Interviewer: The target is a thioredoxin-like protein: MNAILLRQAFRQTSRKANALTFQPVHSHRNALASAWQTANRSAGFRSSSVSKQQFLNASQEDFKKAISKEDSVVLVDFYADWCGPCKMLSPILEKLTDESADCRTGSGREVDLVTIDTDAHGELAAKYQVTALPTVIAFKDGEPADKFRGALPESEVRKFLERL

The starting minibinder is: PEERVDVEEIYREMERILEEMERRRDDDDFEEGYRRIMRIFRRLLEEFDDNPVVKAYMHLLRGAHRAGSRRSFERLLEQFIELLAQ

All structures and binding changes here are computed predictions, not observations.

What happens with A67G, R75K and Q79V?

Designer: Binder A67 rests against target W82, R75 grazes target D119 and A120, and Q79 hydrogen-bonds to the target backbone at D119 and G122. The mutant is predicted to be severely damaging, with no reliable pose. Valine cannot make those bonds, and glycine may loosen helix 3.

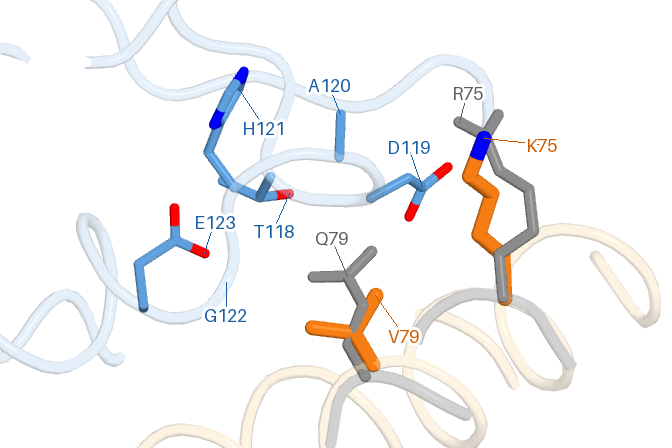
Q79V and R75K near target D119, A120 and G122, with old side chains gray, new ones orange and target residues blue. These views use one predicted model apiece and draw its polar contacts as dashes; the text counts only contacts that most of the models share.

Interviewer: And H59A with A64V?

Designer: In helix 3, H59 contacts target T131 and hydrogen-bonds to its backbone, while A64 meets target W82. This is a far poorer predicted binder, without a dependable placement. The lost bond or crowding by valine could be responsible.

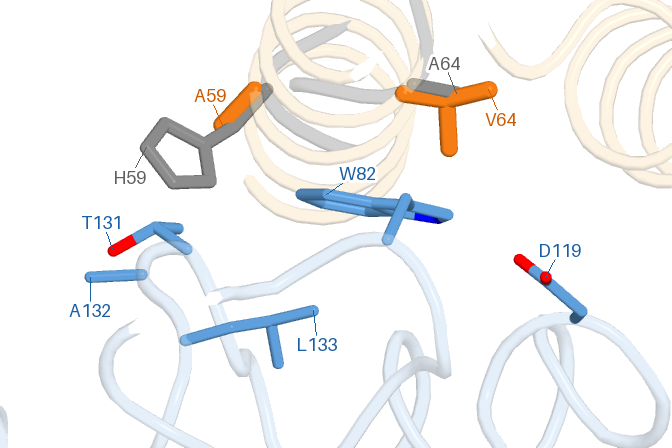
H59A and A64V overlaid on the parent's pose, near target W82 and T131.

Interviewer: What about A56F and Q86F?

Designer: A56 sits against target A126; Q86 has no lasting contact. The pair is predicted to be strongly deleterious. No clear pose emerges, perhaps because a ring cannot fit at 56.

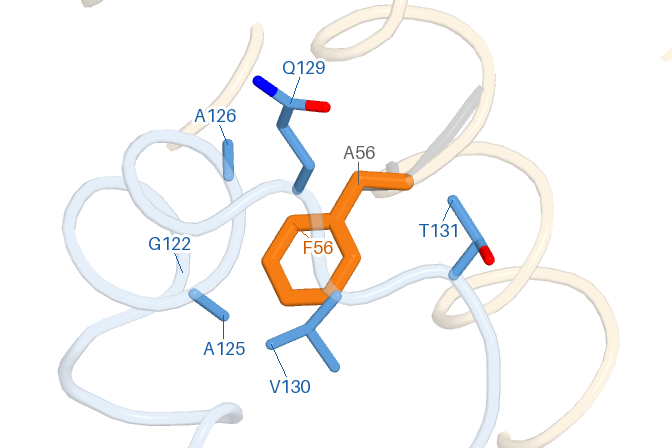
A56F overlaid on the parent's pose, near target A125 and A126.

Interviewer: H59A with S69A?

Designer: H59 bonds to target T131, and the loop residue S69 lies against target W82. The combination is predicted to be highly advantageous and becomes the parent. The binder shifts, each alanine keeping its predecessor's partner. A nonpolar methyl may suit the tryptophan better than serine's hydroxyl, though neither mutation is isolated. The histidine's bond looks dispensable, casting suspicion on A64V earlier.

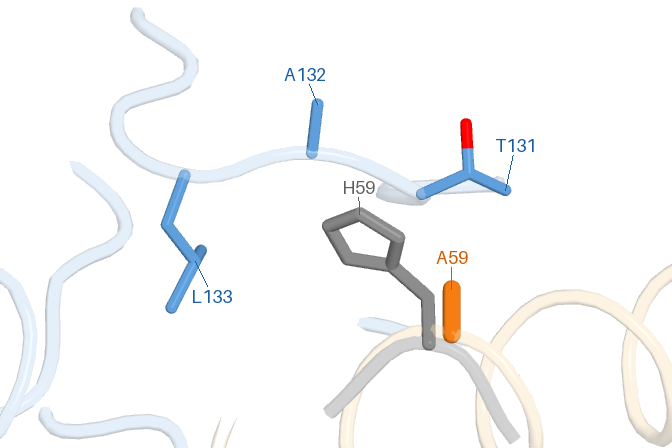
H59A beside target T131, A132 and L133.

Interviewer: How do A59M, R75Q and L84F fare?

Designer: A59 touches target T131, R75 leans on target D119, and L84 skims target L6 and F10. Together they are predicted to be beneficial, and all carry forward. In a shifted pose, M59 spans target V130, T131 and A132, Q75 hydrogen-bonds to target D119's backbone, and F84 meets target F10, although binder Y57 leaves target A126. Broader packing and the new bond plausibly help.

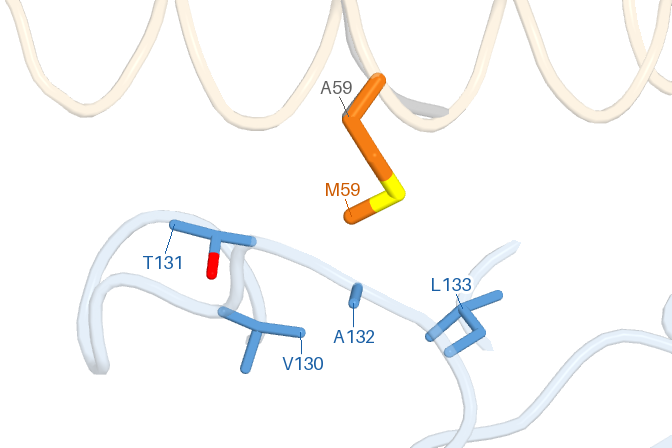
A59M near target V130, T131 and A132, with the old binder overlaid on the new pose.

Interviewer: What of R4P and M59A?

Designer: R4 has no regular partner, while M59 covers target V130 through A132. Predicted binding is much poorer, with no trustworthy pose. Losing methionine's reach may matter, but alanine served in an earlier parent, so proline may contribute.

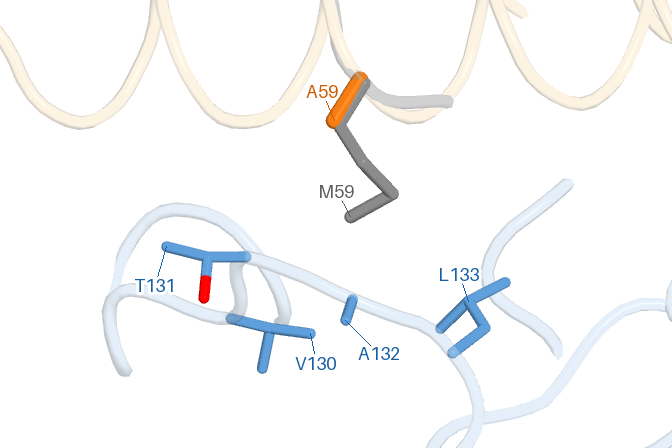
M59A overlaid on the parent's pose, near target V130, T131 and A132.

Interviewer: F48I, M59N and L60D?

Designer: F48 contacts target F10, M59 the target loop around T131, and L60 target W82, T118 and L133. The set is predicted to be very damaging, and the placement is uncertain. Burying aspartate's charge among largely nonpolar groups is a likely cost.

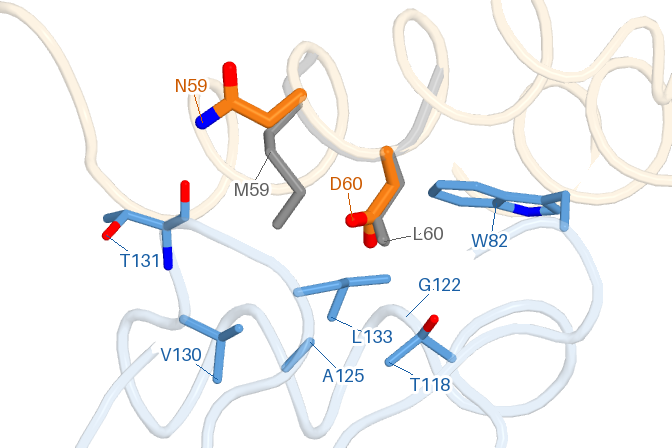
M59N and L60D overlaid on the parent's pose, near target W82, T131 and L133.

Interviewer: And Q75F, L76E and L83W, in helix 4?

Designer: Q75 and L76 both contact target D119, and L83 brushes target E123. This mutant is a much poorer predicted binder and lacks a convincing pose. Glutamate may repel D119, while phenylalanine forfeits Q75's hydrogen bond.

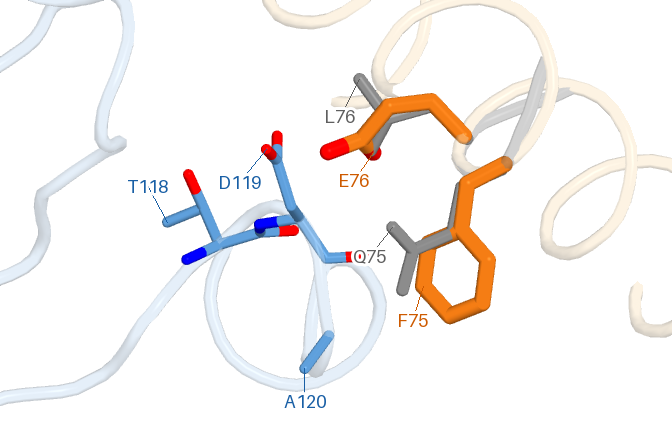
Q75F and L76E overlaid on the parent's pose, near target D119.

Interviewer: What comes of V7I, F48N and L60Y?

Designer: V7 has no consistent contact, F48 meets target F10, and L60 nestles among target W82, T118 and L133. The result is predicted to be strongly deleterious. Y60 keeps T118 but trades W82 and L133 for target G122 and A125, hydrogen-bonding to the target backbone at A126 and V130. N48 only grazes target L6. As the binder moves, L83 gains target E123 and M59 loses target V130. The new bonds apparently cannot repay the lost packing.

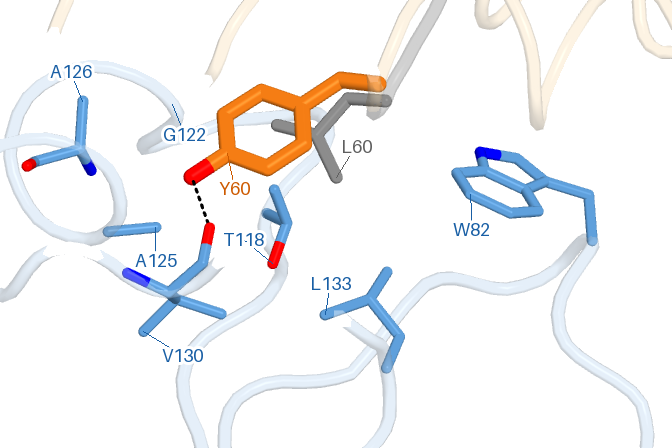
L60Y among target W82, T118, A126, V130 and L133.

Interviewer: S72F with L83D?

Designer: S72 hydrogen-bonds to target D119, and L83 lightly touches target E123. These are predicted to be highly damaging, leaving no credible pose. Phenylalanine removes the bonding hydroxyl, and aspartate may repel E123.

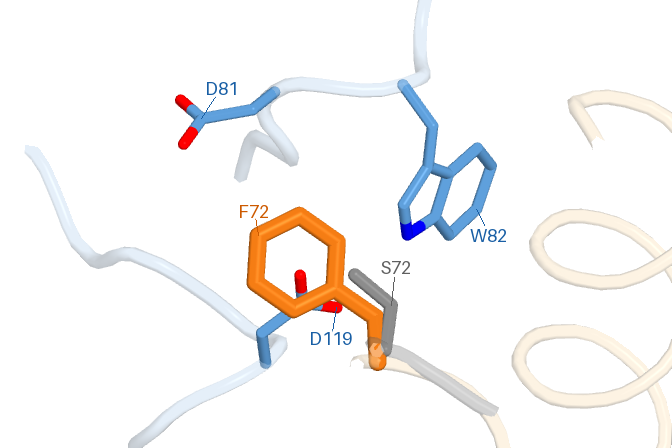
S72F overlaid on the parent's pose, near target D81, W82 and D119.

Interviewer: How about A64V, L83K and A85Q?

Designer: A64 lies against target W82, L83 skims target E123, and A85 has no stable partner. Predicted binding is far poorer, with the pose unresolved. Both mutants containing A64V fare badly, suggesting little room beside W82, though neither isolates it.

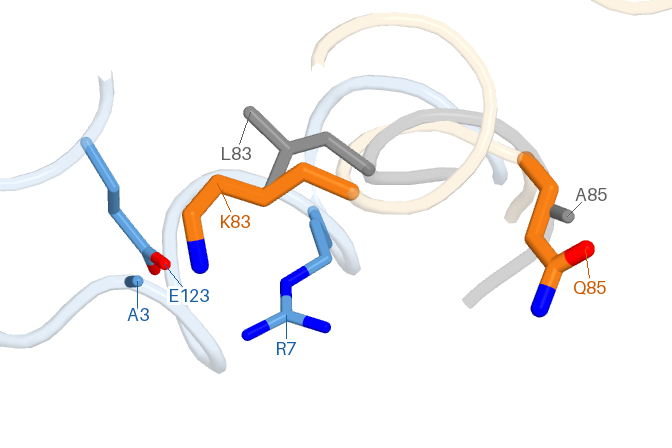
L83K and A85Q overlaid on the parent's pose, near target A3, R7 and E123.

Interviewer: A69L and F84N?

Designer: A69 touches target W82, and F84 target F10. The pair is predicted to be severely deleterious, without a reliable placement. Leucine may crowd the tryptophan, while asparagine gives up aromatic packing.

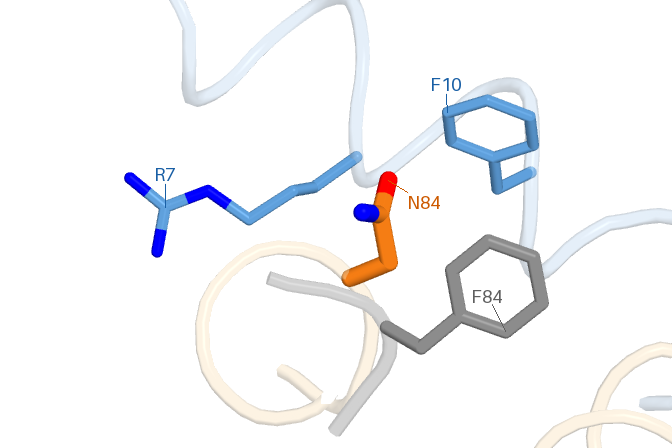
F84N overlaid on the parent's pose, near target R7 and F10.

Interviewer: What do R24N, D28E and Q75K do?

Designer: Of these, only Q75 engages the target, bonding to its backbone at D119. The mutant is predicted to be neutral, so the parent stays. The pose shifts, K75 just brushes D119, and binder F84 gains target L6. Either the bond matters little or the new contact compensates.

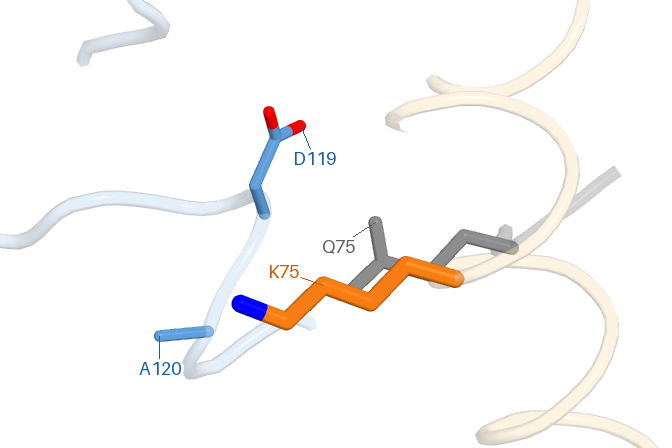
Q75K beside target D119 and A120.

Interviewer: And R4Y, A56T and Q79R?

Designer: R4 lacks a persistent contact, A56 meets target A126, and Q79 bonds to the target backbone at D119 and G122. This is a better predicted binder and becomes the parent. In an adjusted pose, T56 contacts target A125 and A126 and hydrogen-bonds to target V130's backbone. R79 bonds to target A120's backbone and forms a salt bridge with target E123, while Y4 grazes target R7. A compact hydroxyl-bearing residue and a complementary charge probably help, but their shares cannot be separated.

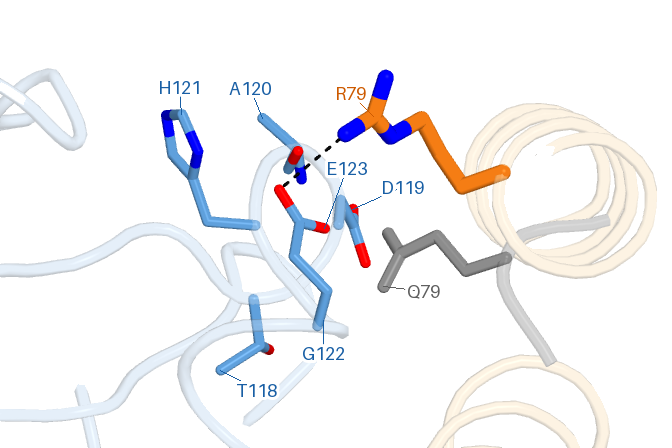
Q79R near target D119, A120, G122 and E123.

Interviewer: D50V, L60S and S72K?

Designer: D50 has no regular partner, L60 sits among target W82, T118 and L133, and S72 bonds to target D119. The trio is predicted to be very damaging, with no clear pose. Serine probably underfills leucine's site, and lysine may be too long at 72 despite its favorable charge.

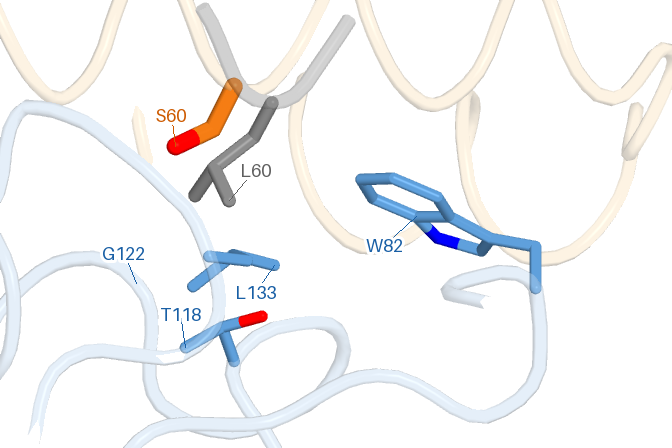
L60S overlaid on the parent's pose, near target W82, T118 and L133.

Interviewer: What about E22R, L60F and R70I?

Designer: Only L60 has lasting contacts, with target W82, T118 and L133. The mutant is a far poorer predicted binder and cannot be placed with confidence. Phenylalanine may be the wrong shape, though the other mutations could affect the fold.

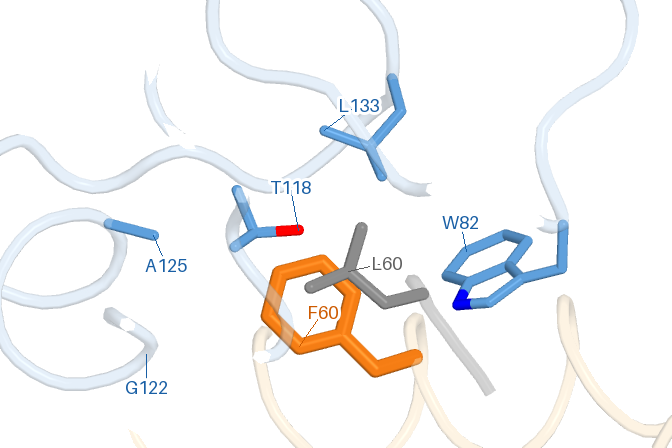
L60F near target W82, T118 and L133.

Interviewer: And L60F with Q75K?

Designer: L60 occupies that same site, and Q75 rests on target D119. The pair is predicted to be strongly deleterious. F60 keeps target T118 and L133 and adds G122 and A125, but loses W82. K75 forms a salt bridge with target D117. The binder shifts, bringing its V54 and F80 onto target F10, while T56 and M59 both lose target V130. Since Q75K appeared tolerated in an earlier parent, the ring is the likelier cause, perhaps by displacing helix 3.

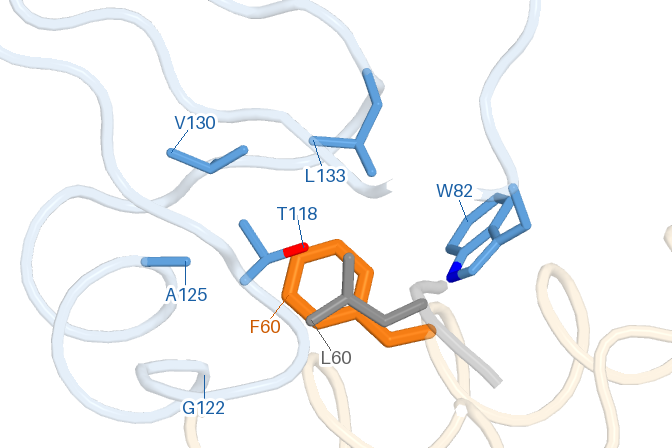
L60F among target W82, T118, V130 and L133.

Interviewer: Which design comes out best?

Designer: The one carrying R4Y, A56T, H59M, S69A, R75Q, Q79R and L84F, a far better predicted binder than the start: PEEYVDVEEIYREMERILEEMERRRDDDDFEEGYRRIMRIFRRLLEEFDDNPVVKTYMMLLRGAHRAGARRSFEQLLERFIELFAQ

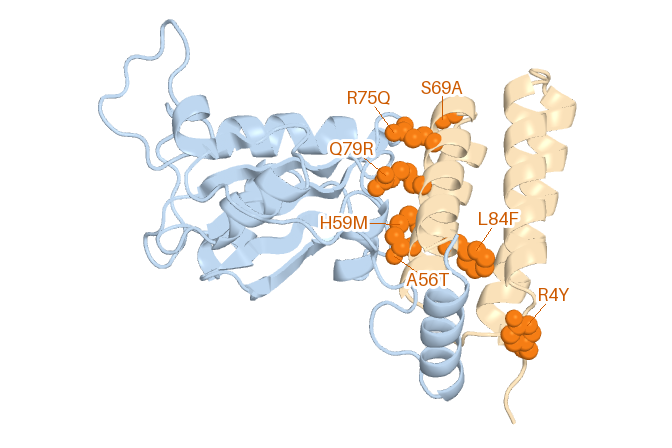
The final complex, with the target pale blue, the binder pale orange and side chains that differ from the start as orange spheres.

Interviewer: What does this target want from a binder?

Designer: The mutations come in groups, so individual preferences are inferences. Along binder helix 3, the predictions favor leucine at 60 against target W82, T118 and L133, methionine at 59 along target V130 to L133, and threonine at 56 bonding to that loop's backbone. Binder Y57 adds contacts with target G122 and E123. Around target W82, they favor small alanines at binder positions 64, 67 and 69.

In helix 4, they favor serine at 72 and leucine at 76 against target D119, arginine at 79 opposite target E123, and phenylalanine at 84, which joins binder F80 on target F22 in the final model. Position 75 appears more forgiving.

They disfavor bulk at 56, 64, 69 or 72, acidic residues facing target D119 or E123, and polar or aromatic replacements for L60, even when these bring new contacts.